# Substitutions in a nanobody against a beta flower domain protein

The target is a 4-fold beta flower domain-containing protein from a Chitinophagaceae bacterium.

Target sequence: MYPIINQQQKVIAYFYHHMIIDNSLQQVMGIVLGDIVYGYHNKPVGKLLHGNFRNADGKLLGMIADEHLHLQPSTDEMKHYIVQGWQIVMQVKDHTAMWVKEVSQWHQESITEVLMNHFPIGLALAVD

Starting nanobody, numbered sequentially along its chain: EVQLVESGGGLVQAGGSLRLSCVASGIIDDINAMAWYRQPPGNERDWVATIAEDLTDYADSVKGRFTVSRDNAKNTLYLQMNSLEPEDTATYYCWDAWNNIWGQGTLVTVSS

Here is the predicted structure of the unmutated complex.
């Protein structure tokens, strides 16, 4: 897993095989299909371009850190992530291509805050 | 770039069997998530089956009749279809979820 950092270089999430995993390493918050980022809604939230998460306006939401030690999940953690990631995949209805400009400005919300705005309350409590 | 090519479609009598193949050209991720979808004539594309790591799942309409499997050495996804029914008539597509790549489809026609 690779850390995802915010503008202050704080680790806010982890990236593992097209999945965005929360900072507690317990839940898949979102996925990347091709370069399009999805959460638990069927609409895209942005793109992953050149290691950078961006909203529809092209503003930065997070960056994949290349200088941190990456972690490997256990077999049980990996299976858990795949089950959760596939739940998001099954909800995706809109595969429409989108174009996103790459700008230097950061958005006020991070990738995890954007994904949590649409995160189902029941699913958020499902990970014990 | 990954490209997917489906094969094995054709005309089959009701109650018959068919095995579909999807060959990937390019590098498939170690933890890939692949699926079969089908599009009946004049209808939307419907999910059929998924294989992700050691997880398999099926649409209710095909459970017990269809089996998805994978041969990583050949970069090939399979769909074994048994006890075929006329309502299984569709164009069948394979999908690489992580790359968001679709195959061109293979037509299956089940005659009564």
């Amino acid at each position: 897993m690779y850390p995802i950092i915010n503008q202050q270089q704080k680790v806010i999430a982890y990236f593992y095989h097209h999945m965005i995993i929360d900072n507690s390493l317990q839940q898949v918050m979102g996925i990347v299909l091709g370069d399009i980022v999805y959460g638990y809604h069927n609409k895209p939230v942005g793109k992953l371009l050149h290691g950078n998460f961006r909203n529809a306006d092209g503003k930065l939401l997070g960056m994949i850190a290349d200088e941190h030690l990456h972690l490997q999940p256990s077999t049980d953690e990996m299976k858990h992530y795949i089950v959760q990631g596939w739940q998001i995949v099954m909800q995706v209805k809109d595969h429409t291509a989108m174009w996103v400009k790459e700008v230097s400005q950061w958005h006020q919300e991070s990738i995890t805050e954007v994904l949590m705005n649409h995160f189902p309350i029941g699913l958020a409590l499902a990970v014990d | 770039e990954v490209q997917l090519v489906e094969s094995g479609g054709g005309l089959v009598q009701a109650g018959g069997s068919l095995r579909l193949s999807c060959v990937a050209s390019g590098i498939i991720d170690d933890i890939n998530a692949m699926a079969w979808y089908r599009q009946p004539p004049g209808n939307e594309r419907d999910w059929v089956a998924t294989i992700a790591e050691d997880l398999t799942d099926y649409a209710d309409s095909v459970k017990g009749r269809f089996t998805v499997s994978r041969d990583n050495a050949k970069n090939t996804l399979y769909l074994q279809m048994n006890s075929l029914e006329p309502e299984d008539t569709a164009t069948y597509y394979c999908w690489d979820a992580w790359n968001n790549i679709w195959g061109q489809g293979t037509l299956v026609t089940v005659s009564s």

All structures and binding changes here are computational predictions, not experimental observations.

## A97P

Q: The binder's A97, in CDR3, rests against target W86. What does proline do here?

A: The calculation disfavors it and finds no reliable binding arrangement. Proline restricts the backbone and removes its amide hydrogen, which may distort the loop.

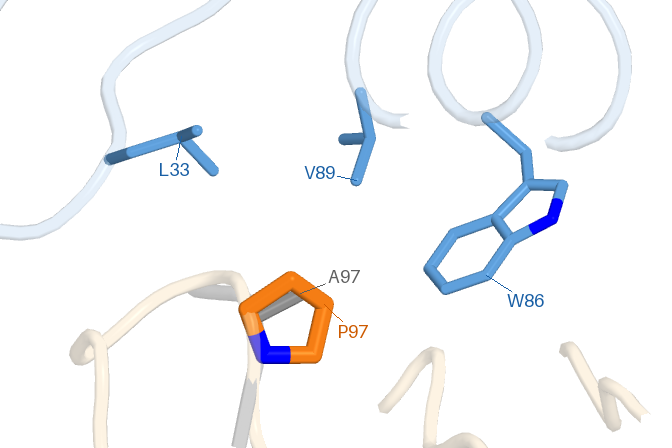
A97P near target L33, W86 and V89, with the old side chain gray, the new one orange and target residues blue. In every panel, a dashed line is a polar contact in that particular model; the discussion ignores those that don't recur across predictions.

## D54E + A97L

Q: Binder D54, in CDR2, forms a salt bridge with target K79, while A97 contacts target W86. What if both grow longer?

A: This variant is disfavored, and its placement is uncertain. Glutamate keeps the charge, so crowding by leucine is plausible, but neither substitution is isolated.

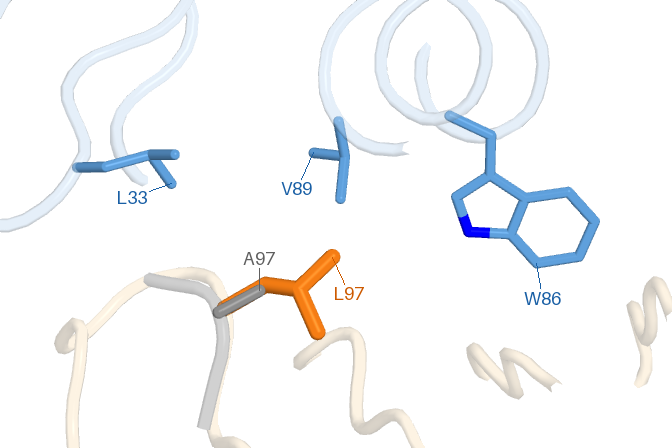
A97L near target L33, W86 and V89.

## E53W + W98M

Q: Binder E53 (CDR2) touches target M78 and I82. Binder W98 (CDR3) lies against target H18, I31 and L33, with a backbone hydrogen bond to G34. Can tryptophan be added at one site and removed at the other?

A: The pair is disfavored, with no dependable complex predicted. Methionine may poorly replace the broad ring, or the new tryptophan may not fit.

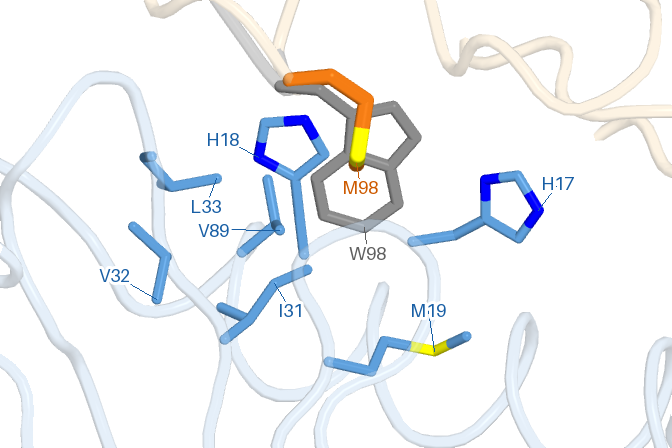
W98M among target H17, H18, M19, I31 and L33.

## N100Y

Q: Binder N100, in CDR3, touches target L33. How does tyrosine compare?

A: The calculation favors it, making this the best design so far. Y100 contacts target L33 and H95, both of which binder W95 lets go. The ring probably covers this strand and loop better than a small amide.

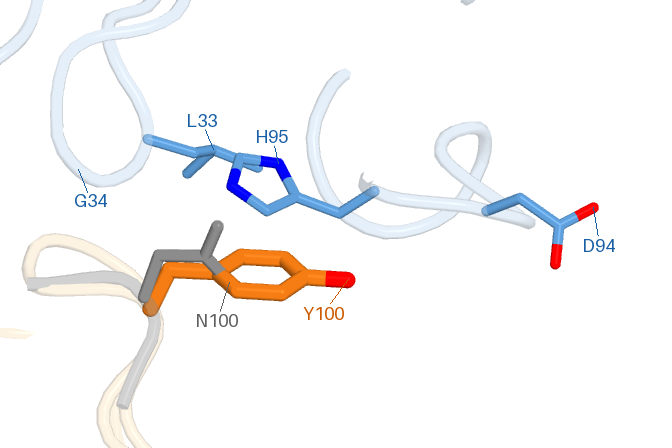
N100Y near target L33, G34, D94 and H95.

## A97P with Y100

Q: Binder A97 still contacts target W86. How does proline fare with Y100 present?

A: It is disfavored, and again the binder cannot be placed reliably. The same backbone restriction may be responsible.

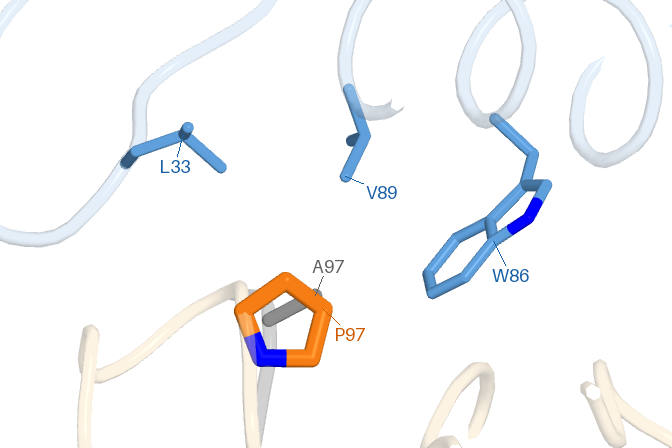
A97P near target L33, W86 and V89.

## D54N + Y100S

Q: Binder D54 pairs with target K79, and Y100 covers target L33 and H95. What if both become neutral, nonaromatic residues?

A: The calculation is about indifferent, so D54 and Y100 stay. N54 makes no lasting contact, and S100 only grazes target L33 and G34. The binder shifts, its Y37 hydrogen-bonding to target H95 and its W47 reaching target K93, which may offset the losses.

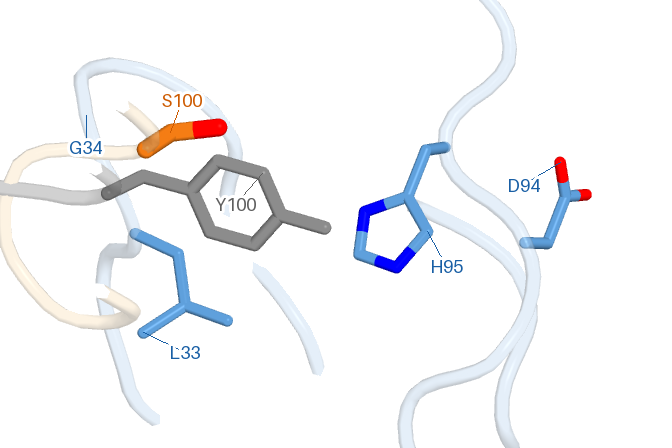
Y100S near target L33, G34, D94 and H95.

## A33Y

Q: Binder A33, in CDR1, touches W86 on the target's helix. What follows from a much larger side chain?

A: Tyrosine is strongly favored and joins the best design so far. It lies against target I82, G85, W86 and V89, and hydrogen-bonds to the backbone of I82 and W86. Glycine's lack of a side chain probably leaves room for the ring. Around target W86, binder L55 and D57 gain contact while A35, W95 and A97 lose it.

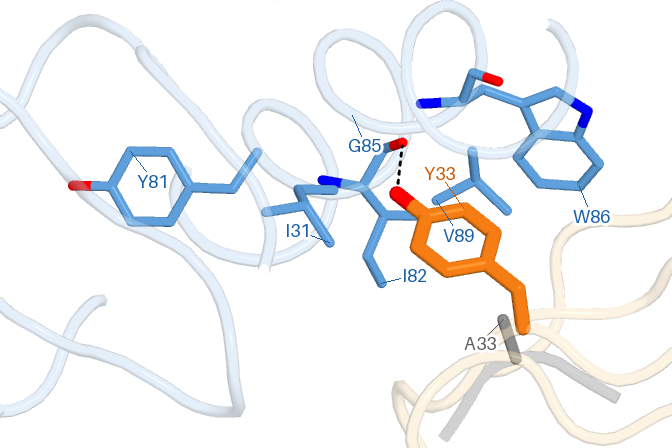
A33Y near target I82, G85, W86 and V89.

## Y100L

Q: Binder Y100 now touches target L33, V92 and H95. Is leucine enough?

A: The calculation disfavors it. L100 retains only target L33, suggesting that reaching H95 matters. In the earlier serine variant, binder Y37 took over that contact.

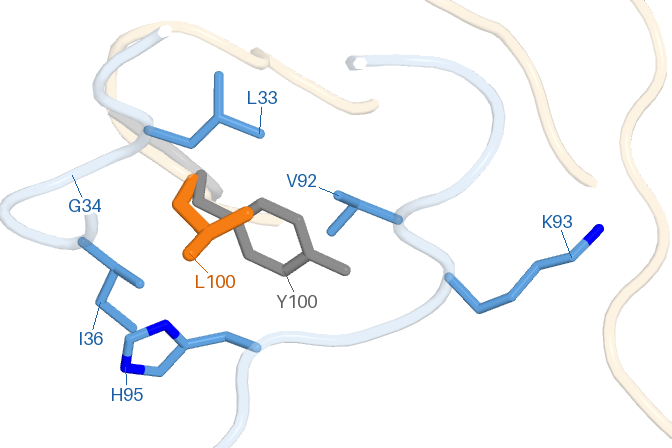
Y100L near target L33, V92 and H95.

## T56M

Q: Binder T56, in CDR2, only brushes target W86. What does methionine change?

A: It is neither favored nor disfavored, and T56 stays. M56 finds no consistent partner, so this position probably contributes little, though binder W47 and D57 adjust around target W86.

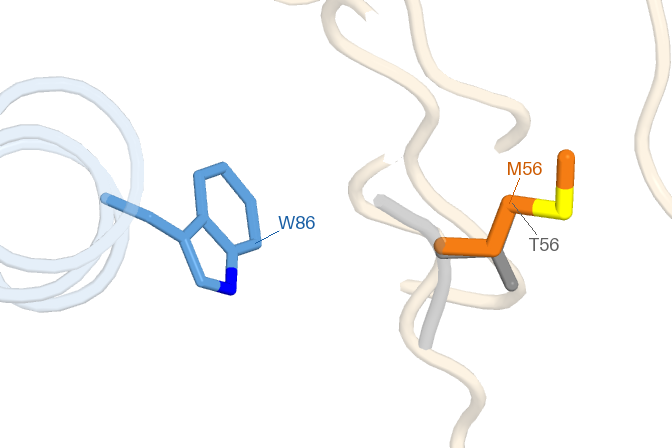
T56M near target W86.

## Y33T + T56Y

Q: Binder Y33 spans target I82 to V89, while T56 grazes target W86. What if they trade side chains?

A: The swap is disfavored. T33 touches and hydrogen-bonds to target W86 alone, and Y56 remains peripheral. Reduced coverage of the helix is the likely cause, although the substitutions are not separated.

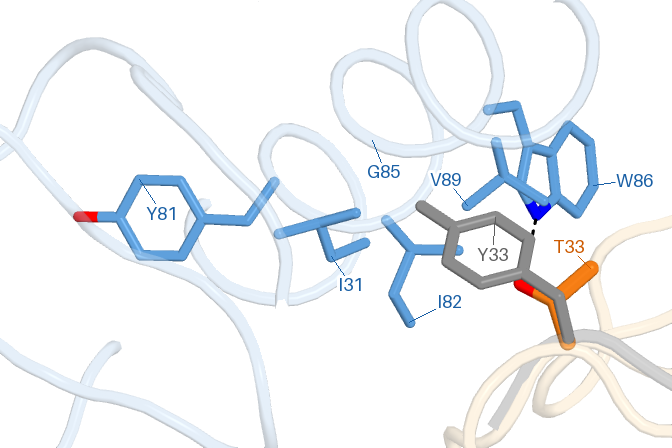
Y33T near target I82, G85, W86 and V89.

## D54Y

Q: What happens if tyrosine replaces binder D54, the salt-bridge partner of target K79?

A: The calculation shows no clear preference, and D54 is retained. Y54 lies against target T75, M78, K79 and I82, but these added contacts apparently bring no net benefit.

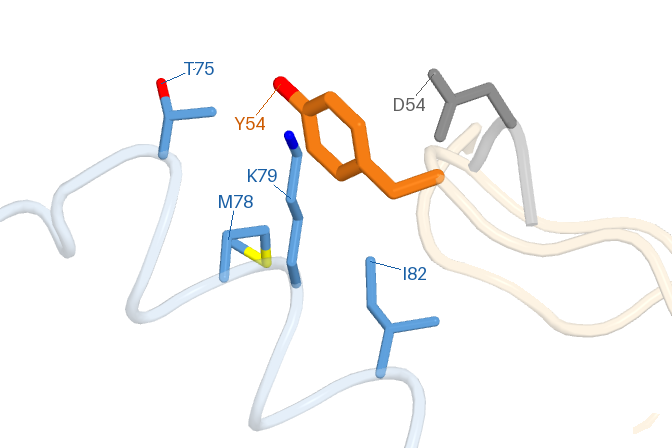
D54Y near target T75, M78, K79 and I82.

## A97D

Q: Binder A97 now lightly touches target L33, G34 and V89. How does aspartate fare?

A: It is strongly disfavored, leaving no trustworthy arrangement. Burying a charge in this apparently tight, nonpolar space is probably costly.

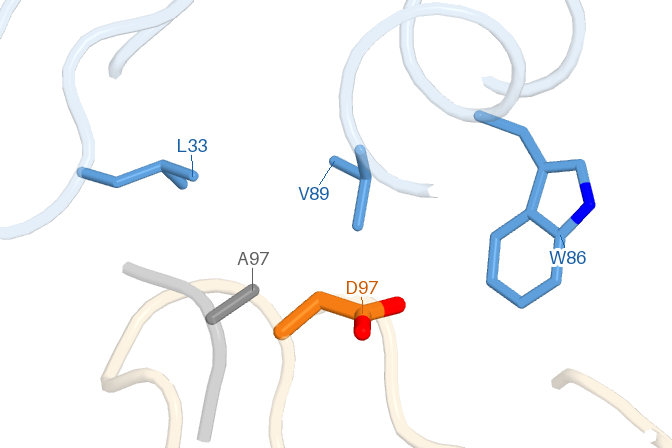
A97D near target L33, W86 and V89.

## D54T

Q: Binder D54 still pairs with target K79. What does a small, uncharged threonine do?

A: The outcome is essentially unchanged, so D54 remains. T54 only skims target K79. Together with the tyrosine result, this suggests the salt bridge is dispensable, perhaps because water competes for it.

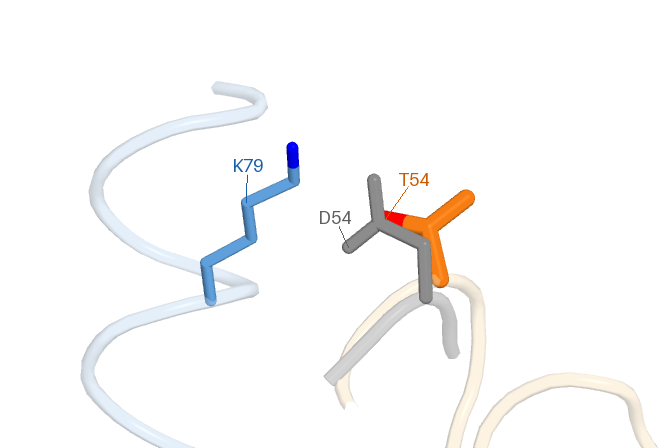
D54T near target K79.

## A52L + L55W

Q: In CDR2, binder A52 grazes target I82 and W86, while L55 contacts target K79, I82 and W86. What if both are enlarged?

A: Together they are favored, and both enter the best design so far. L52 meets target I82, and W55 covers I82, V83 and W86. Binder W47 and W95 also gain contact with target W86, while binder I31 leaves target Y16, M78 and I82. Fuller burial of the nonpolar helix face probably helps, but the credit cannot be divided.

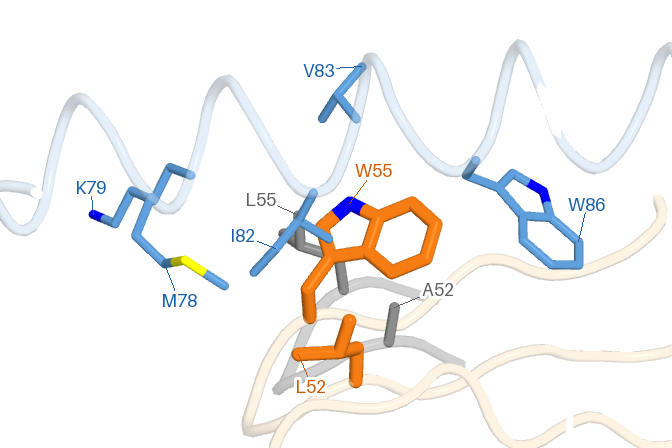
A52L and L55W near target M78, K79, I82, V83 and W86.

## W55I

Q: Binder W55 covers target I82, V83 and W86. Can isoleucine do the same job?

A: The calculation strongly disfavors it. I55 touches target M78 and I82 instead, and binder W47 loses target M90. The short, branched side chain seems unable to reach W86 as leucine and tryptophan do.

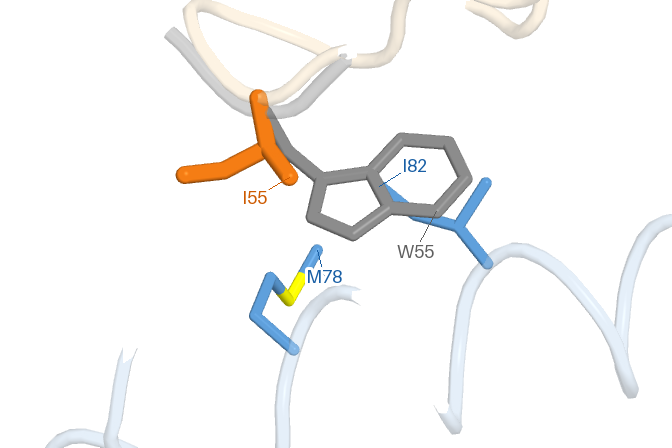
W55I near target M78 and I82, with the old binder superimposed on the new pose.

## T50V + L52F

Q: Binder T50 (CDR2) touches target W86, and L52 touches target I82. What about valine and phenylalanine?

A: The variant comes out roughly level and is not adopted. V50 keeps target W86 and F52 adds M78, while binder D29 loses contact with target H17 and binder W98 with target I31. Gains and losses may cancel.

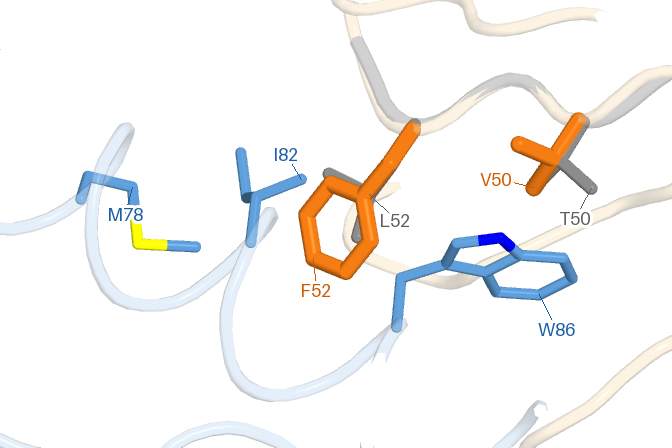
T50V and L52F near target M78, I82 and W86.

## Y33P + A97Y

Q: Binder Y33 lies along the target helix and hydrogen-bonds to its backbone, while A97 skims target L33 and G34. What results from proline at 33 and tyrosine at 97?

A: The combination is strongly disfavored, and no reliable complex emerges. Lost helix contacts, crowding at 97, or both could explain it.

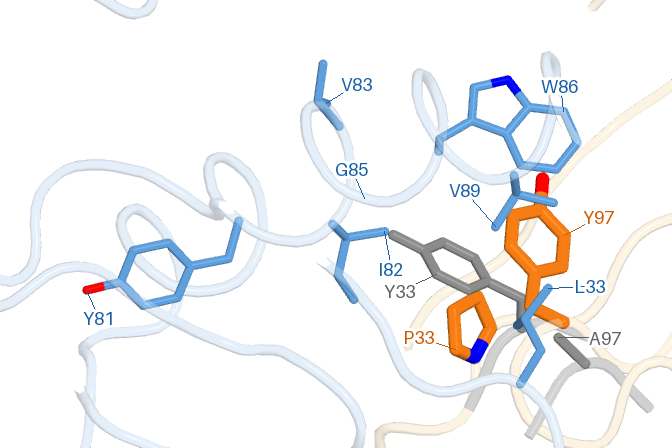
Y33P and A97Y near target L33, I82, G85, W86 and V89.

## D29V + Y33R

Q: Binder D29, in CDR1, touches and hydrogen-bonds to target H17, while Y33 covers target I82, G85, W86 and V89. How do valine and arginine compare?

A: The calculation strongly disfavors them and cannot settle the binder's position. Valine's side chain cannot hydrogen-bond, and arginine brings charge to a nonpolar surface. Either may be responsible.

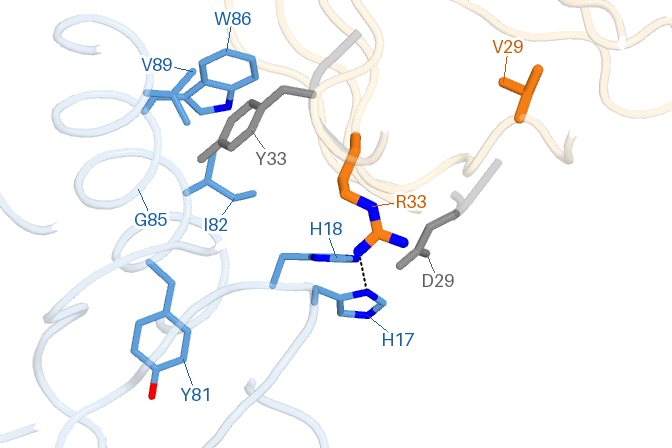
D29V and Y33R near target H17, I82, G85, W86 and V89.

## The resulting design

The best design overall carries A33Y + A52L + L55W + N100Y. The calculation strongly favors it over the start and predicts its interface with confidence.

Final sequence: EVQLVESGGGLVQAGGSLRLSCVASGIIDDINYMAWYRQPPGNERDWVATILEDWTDYADSVKGRFTVSRDNAKNTLYLQMNSLEPEDTATYYCWDAWNYIWGQGTLVTVSS

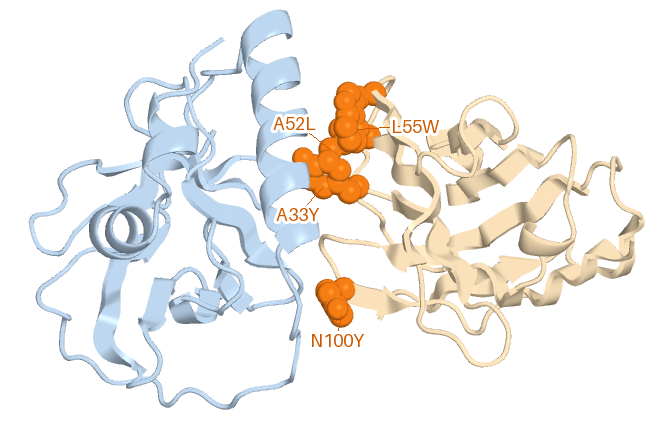
The final complex, with the target pale blue, the binder pale orange and the side chains that differ from the start as orange spheres.

## What this target wants

The predictions favor broad aromatic coverage of the target helix from I82 to M90. Binder Y33 supplies both a ring and backbone hydrogen bonding, while W55 covers target I82, V83 and W86. Binder W47, T50 and W95 also surround target W86, and a nonpolar side chain such as leucine suits binder position 52.

Beside the helix, the predictions favor a ring at binder position 100 that bridges target L33 and H95. Binder W98 contacts target H17 to M19, I31 and L33 and hydrogen-bonds to the backbone at H17 and G34, while binder D29 hydrogen-bonds to target H17. Both seem worth keeping, though neither is tested alone.

Binder position 97 fares best as alanine: proline and aspartate are disfavored, as are the paired variants that add bulk there. The predictions also argue against isoleucine at 55, leucine at 100 and giving up Y33. Binder positions 54 and 56 appear tolerant, with little predicted gain from changing them.